# Tuning a helical minibinder against chorismate mutase

The target is chorismate mutase from Limosilactobacillus fermentum, an enzyme of aromatic amino acid biosynthesis. The site is a mostly helical surface with an adjoining loop, and the binder is a 63-residue miniprotein that lays two helices across it.

Target sequence, possibly a single domain: MAELEQLRNQINQVDERLVALLKQRFEIVEAVARTKQASGAPVFDPTRERAVLKRVVDLVANEDYQPAVAQVFTTIMDQAKQLERKKLC

Starting binder: SSLEELLKRIEKSLKATYELIDFYYELSRSGKISEEFFRRRVINVLKDSIENVREMIRAYLKQ

This is the structural model for those sequences.
């Protein structure tokens, strides 16, 4: 039964990397918010959102994972927009 | 001309919003997202679009 525990440990290590990347992504989003505050640009950018979704679906390539990745990234972008609105208001 | 600029920005935003919804529809048709997720996505995208237009009008009125 060490095999299951070993796989869980591997997932935990991946999760640590995912959290670090998400933190970096949200830090960049905060910089985006400051740029938008200076220029008066609105938070929601549907052209950018479409481009991100197309890119991440293409990057994952595996058809079995595409629905999951698309749905995860819509959540990431929704949270990014909430963070931008908090910083602008 | 600044009112004309505002109207151009709103039109461009609405066209981009339509294209995003159409892209979500294509993802749903191809099985990359569920039909239920697509329906919820349309509601949220429209909500974001309305707020986008409100933000643009507010910025215009402050200048």
């Amino acid at each position: 039964m060490a095999e299951l525990e070993q796989l869980r440990n591997q997932i935990n290590q991946v999760d640590e990397r995912l959290v670090a990347l998400l933190k970096q992504r949200f830090e960049i989003v905060e910089a985006v918010a400051r740029t938008k505050q200076a220029s008066g640009a609105p938070v929601f950018d549907p052209t950018r959102e479409r481009a991100v979704l197309k890119r991440v679906v293409d990057l994952v390539a595996n058809e079995d994972y595409q629905p999951a990745v698309a749905q995860v990234f819509t959540t990431i972008m929704d949270q990014a927009k909430q963070l931008e609105r908090k910083k602008l208001c | 001309s600044s009112l004309e600029e505002l109207l151009k920005r709103i039109e461009k935003s609405l066209k981009a919003t339509y294209e995003l919804i159409d892209f979500y529809y294509e993802l749903s048709r191809s099985g990359k997202i569920s039909e239920e997720f697509f329906r919820r996505r349309v509601i949220n995208v429209l909500k974001d679009s309305i707020e986008n237009v409100r933000e643009m009008i507010r910025a215009y009125l402050k200048q």

Every structure and binding effect here comes from computation, not measurement.

At the outset, binder helix 1 covers target Pro46, Arg50 and Leu53. Helix 2 runs from target Gln71 and Thr74, past the charged Asp78, Lys81 and Arg85, to the loop at Pro42, Val43 and Phe44. Each variant changes the best binder so far, the incumbent.

## The central contacts of both helices

The first variant changes threonine 17 to methionine, arginine 41 to histidine and valine 45 to methionine. Thr17 and Val45 only graze target Phe44, while Arg41 rests on target Thr74 and forms a salt bridge with Asp78. Following these changes, the target is predicted to be bound worse than by the incumbent. No reliable pose emerges, but mostly neutral histidine would be a poor partner for Asp78, and the methionines could crowd Phe44.

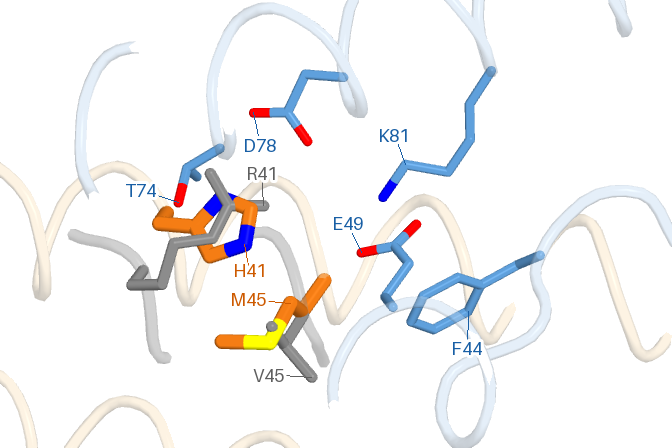
Arginine 41 to histidine and valine 45 to methionine near target Phe44, Thr74 and Asp78, with old side chains gray, new ones orange and target residues blue. Dashes in these pictures mark polar contacts in a single prediction; the text counts only contacts that most of the models share.

Next come serine 13 to asparagine and valine 45 to threonine, at positions that brush target Pro46 and Phe44, respectively. This variant is a stronger predicted binder and becomes the incumbent. Thr45 settles against target Phe44, which Asn13 touches lightly. Elsewhere, binder Met56 reaches target Pro42, and binder Tyr24 loses its hydrogen bond to target Glu49. A closer fit to the loop may explain the gain, though neither change can claim it alone.

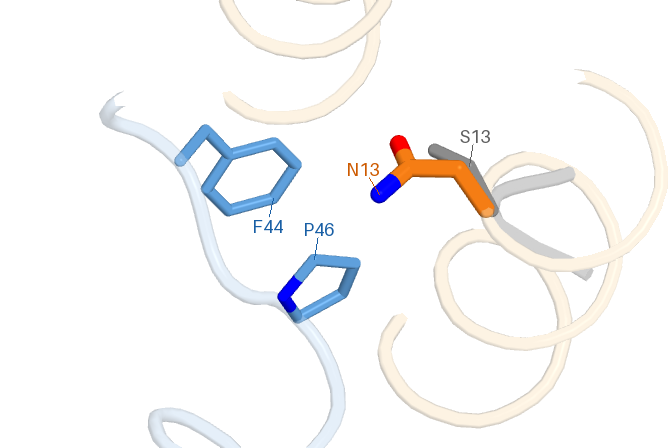
Serine 13 to asparagine beside target Phe44 and Pro46.

Another variant combines glutamate 19 to glutamine, phenylalanine 23 to isoleucine and phenylalanine 37 to methionine. Glu19 by now only skims target Arg50, Phe23 lies across target Arg50, Leu53 and Lys54, and Phe37 covers target Gln71 and Thr74. With these changes, predicted binding weakens sharply. There is no dependable pose to inspect, but removing both aromatic rings plausibly costs broad packing surfaces.

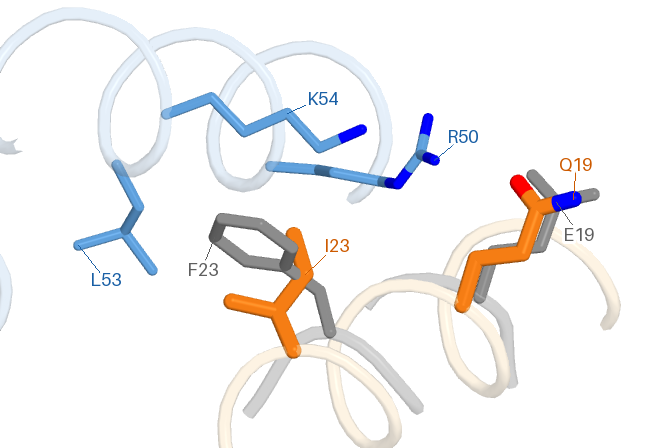
Phenylalanine 23 to isoleucine and glutamate 19 to glutamine, with target Arg50, Leu53 and Lys54.

## The connecting loop and the helix faces

Lysine 32 to phenylalanine alters the loop between the binder's helices, where the lysine leans on target Val57 and Gln66. Following this change, the target is expected to be bound about as well as by the incumbent, which stays. The ring keeps both contacts and adds target Pro67, while binder Leu20 loses touch with target Glu49. Extra bulk at this edge seems to offer little.

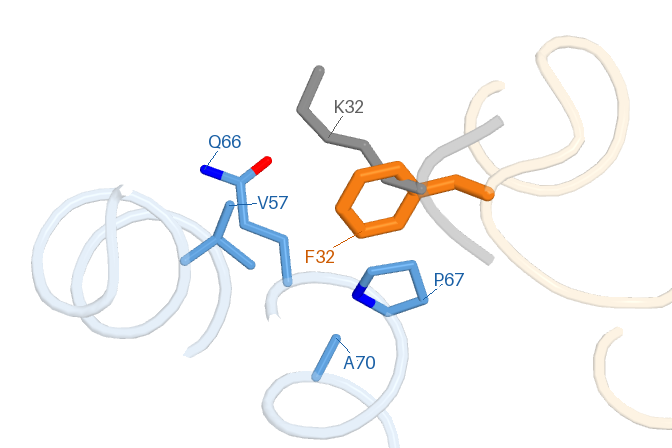
Lysine 32 to phenylalanine near target Val57, Gln66 and Pro67.

Glutamate 19 to aspartate comes paired with asparagine 52 to aspartate. Glu19 has only its glancing contact, whereas Asn52 sits against target Pro42 and Phe44 and hydrogen bonds to the latter's backbone. The double aspartate variant is a weaker predicted binder than the incumbent. Its pose is uncertain, but a charge at position 52 may be costly to shield from water against these nonpolar residues.

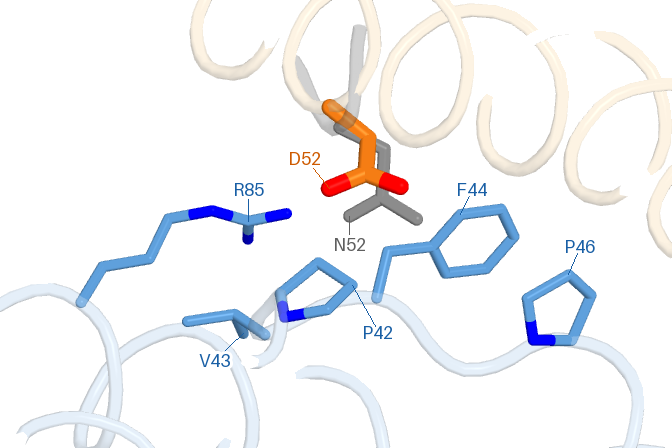
Asparagine 52 to aspartate beside target Pro42, Val43 and Phe44.

Phenylalanine 23 to tyrosine and phenylalanine 37 to lysine change the rings lying on target Leu53 and Thr74, respectively. With this pair, computed binding holds about steady, and the incumbent remains. Tyr23 preserves the contacts with target Arg50, Leu53 and Lys54, as suits a residue that keeps the ring. Lys37 retains target Gln71 but gives up Thr74. The changes could each be neutral, or they could cancel.

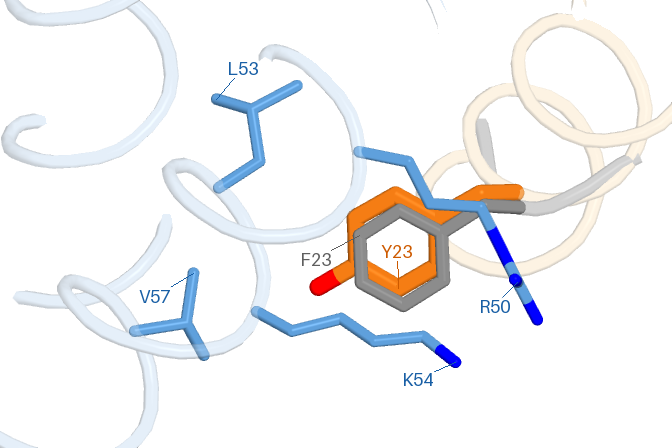
Phenylalanine 23 to tyrosine with target Arg50, Leu53, Lys54 and Val57.

Phenylalanine 23 to tyrosine then returns alongside alanine 16 to glycine, which removes a methyl group resting on target Pro46. Following these changes, the target is predicted to be bound better than by the incumbent, so both carry forward. Tyr23 again keeps the old ring's partners, and Gly16 only grazes target Pro46 and Thr47. Glycine usually destabilizes a helix but might ease the fit here; the contacts offer no clear explanation.

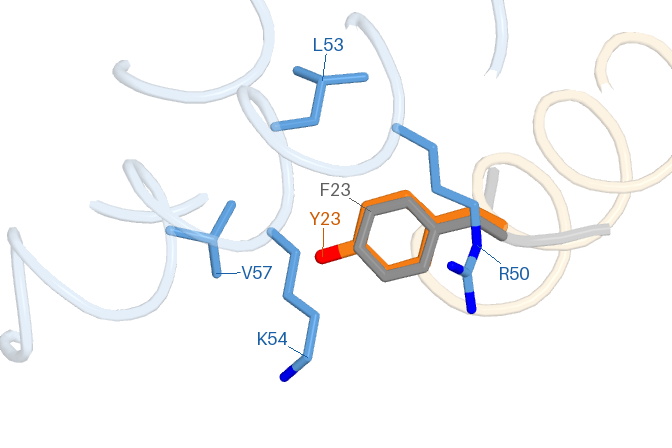
Phenylalanine 23 to tyrosine beside target Arg50, Leu53 and Lys54.

## The target's Phe44 loop and the Gln66 edge

Isoleucine 50 to arginine arrives with asparagine 52 to alanine. Ile50 has no consistent partner on the target, while Asn52 makes the backbone hydrogen bond to target Phe44. This variant is a stronger predicted binder and replaces the incumbent. Ala52 gives up that bond but still nestles against target Pro42 and Phe44, and Arg50 stays out of the interface on the binder's surface. Binder Asn13 now bonds to the target's Phe44 backbone, and binder Glu55 meets target Pro42. A small side chain at position 52 may let its neighbors engage the loop, though the arginine could contribute indirectly.

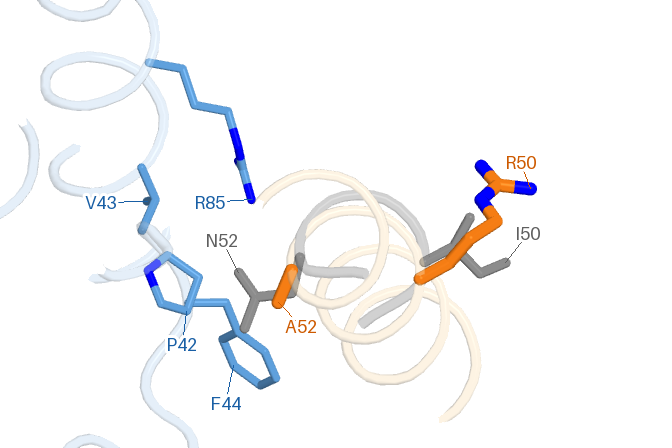
Asparagine 52 to alanine and isoleucine 50 to arginine, with target Pro42, Phe44 and Arg85.

The next pair is lysine 32 to isoleucine and serine 49 to histidine. Lys32 lies against target Gln66, and Ser49 scarcely reaches target Phe44. With these changes, modelled binding improves, and both are kept. The new residues make much the same contacts, while binder Ala52 loses target Phe44 and binder Asp48 comes near the similarly charged target Glu49. These shifts do not account for the gain.

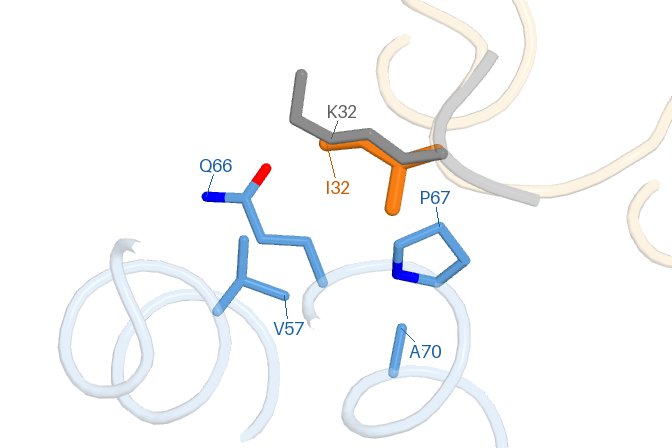
Lysine 32 to isoleucine near target Val57, Gln66 and Pro67.

Isoleucine 32 to leucine and methionine 56 to isoleucine reshape the side chains touching target Gln66 and Pro42, respectively. Following these swaps, the target is expected to be bound about as well as by the incumbent, and neither is adopted. Both contacts survive, and Leu32 adds target Pro67, suggesting that these edges accept several hydrophobic shapes.

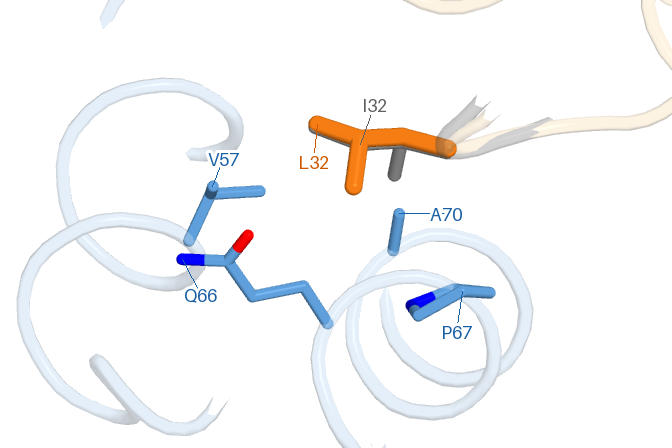
Isoleucine 32 to leucine with target Gln66, Pro67 and Ala70.

## The rim near the binder's termini

Arginine 9 to glutamate reverses a charge on helix 1 that lightly touches target Ser39 and Gly40. The glutamate variant is essentially no different in predicted binding, so the incumbent stands. Glu9 makes no lasting contact, which suggests that the arginine contributes little.

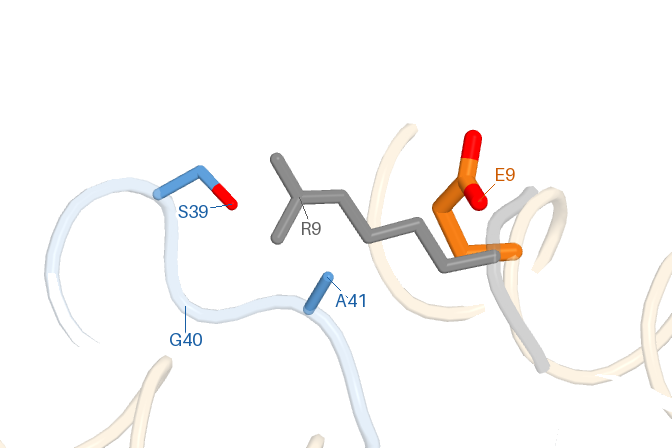
Arginine 9 to glutamate near target Ser39, Gly40 and Ala41.

Serine 2 to alanine and arginine 58 to glutamate affect opposite ends of the chain, neither in regular contact with the target. With this pair, predicted binding stays roughly level, and the incumbent is retained. Both positions remain off the interface. Binder Arg9 gains a hydrogen bond to the backbone of target Gly40, to no evident benefit.

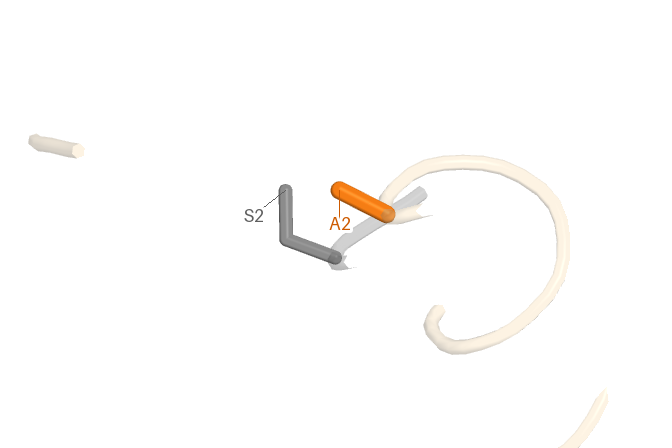
Serine 2 to alanine, with no target residue close enough to draw.

## From target Gln66 to Arg85

One variant makes three changes: tyrosine 24 to arginine, isoleucine 32 to tyrosine and phenylalanine 37 to asparagine. Tyr24 spans target Leu53 and Thr74, Ile32 touches target Gln66, and Phe37 covers target Gln71 and Thr74. Following these changes, the target is predicted to be bound worse than by the incumbent. Yet Arg24 forms a salt bridge with target Glu49 and a hydrogen bond to Thr74, while Tyr32 and Asn37 hydrogen bond to target Gln66 and Gln71, respectively. Polar groups must shed water to pair up, so these bonds probably fail to repay the aromatic packing lost at positions 24 and 37.

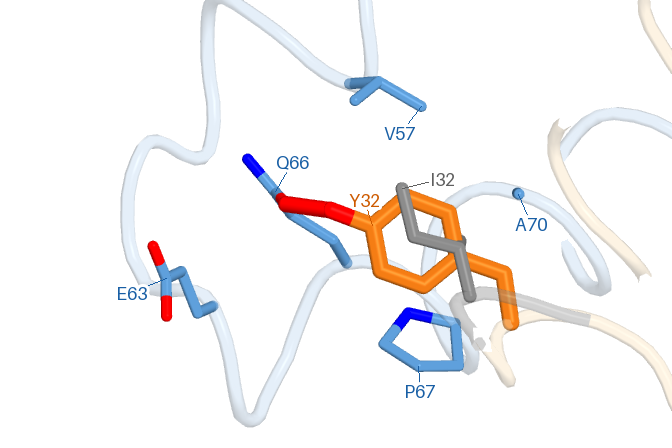
Isoleucine 32 to tyrosine near target Glu63, Gln66 and Pro67.

Arginine 41 to glycine is combined with alanine 52 to glutamate. Arg41 pairs with target Asp78, close to the positive Lys81, and Ala52 rests on target Pro42. This variant is a far weaker predicted binder than the incumbent. Gly41 loses hold of the target, although Glu52 bonds to the backbone of target Val43 and Phe44 and forms a salt bridge with Arg85. Meanwhile, binder Tyr24 leaves target Thr74, binder Asp48 loses its bridge to target Arg85, and binder Glu55 loses its hydrogen bond to target Val43. Glycine may loosen helix 2 while the new glutamate competes with its neighbors for partners.

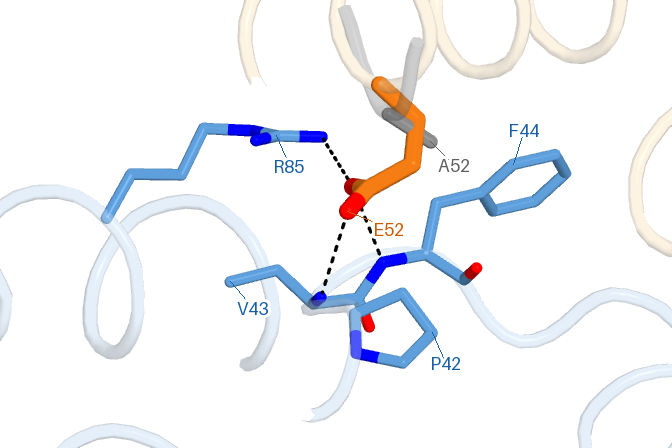
Alanine 52 to glutamate with target Pro42, Val43, Phe44 and Arg85.

Glutamate 51 to isoleucine changes a helix 2 residue that lies against target Arg85 without forming a salt bridge. With this single change, computed binding improves, giving a new incumbent. Ile51 contacts the same arginine. A likely reason is that a hydrophobic side chain suits arginine's aliphatic stem, while binder Asp48 already supplies a countercharge.

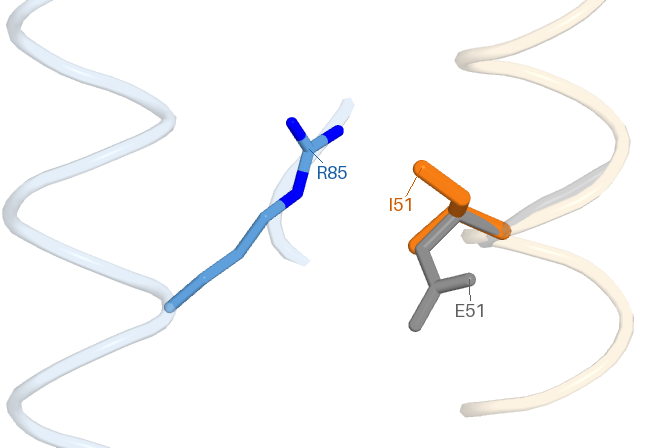
Glutamate 51 to isoleucine beside target Arg85.

## Behind the interface

Leucine 14 to arginine, tyrosine 18 to alanine and leucine 46 to lysine involve helical positions with no persistent target contact. Following these changes, the target is predicted to be bound better than by the incumbent, and all three carry forward. The new residues also stay clear of the target, so contacts cannot explain the result. Replacing hydrophobic bulk with helix-friendly charged or small residues may favor the binder's fold.

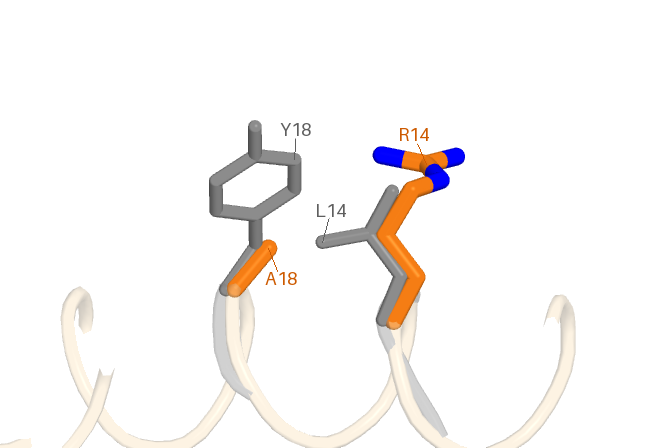
Leucine 14 to arginine and tyrosine 18 to alanine, with no target residue near enough to show.

## The interface as a whole

That variant is the overall best, with a confidently modelled interface and far better predicted binding than the starting design.

Final binder: SSLEELLKRIEKNRKGTAELIDYYYELSRSGIISEEFFRRRVINTKKDHRIAVREMIRAYLKQ

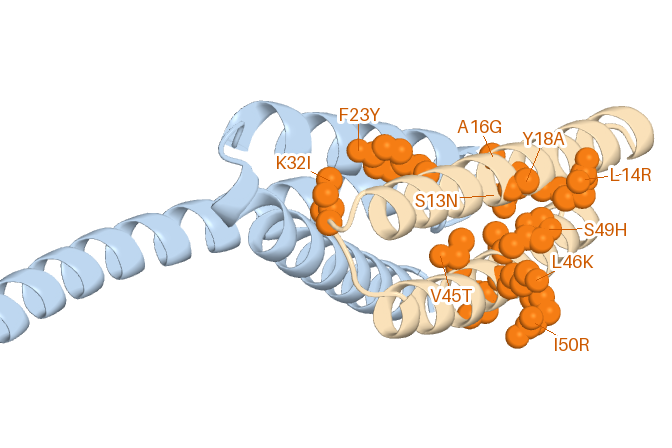
The final complex, with the target pale blue, the binder pale orange and side chains that differ from the start as orange spheres.

The predictions favor a binder that covers the target's helices with broad, largely nonpolar side chains. Binder Leu20 sits among target Phe44, Pro46, Glu49 and Arg50, while aromatic rings at positions 23, 24 and 37 cover the surface around target Leu53 and Thr74. Lysine at 37 is tolerated alongside Tyr23, and position 32 accepts several shapes against target Gln66.

Around the target's loop, the favored combination is compact, uncharged Thr45 and Ala52, a hydrophobic residue at 56, and Asn13 and Glu55 to bond with the backbone. At the charged patch, binder Arg41 pairs with target Asp78, binder Asp48 with target Lys81 and Arg85, and binder Ile51 adds nonpolar contact. Leu20, Asp48 and Glu55 are never varied, so their roles rest on modelled contacts alone.

The predictions disfavor variants that replace Arg41, put an acid at position 52 or strip rings from two of positions 23, 24 and 37, although each warning comes from combined changes. Above all, they argue against adding hydrogen bonds and salt bridges at the expense of established packing and charge pairs.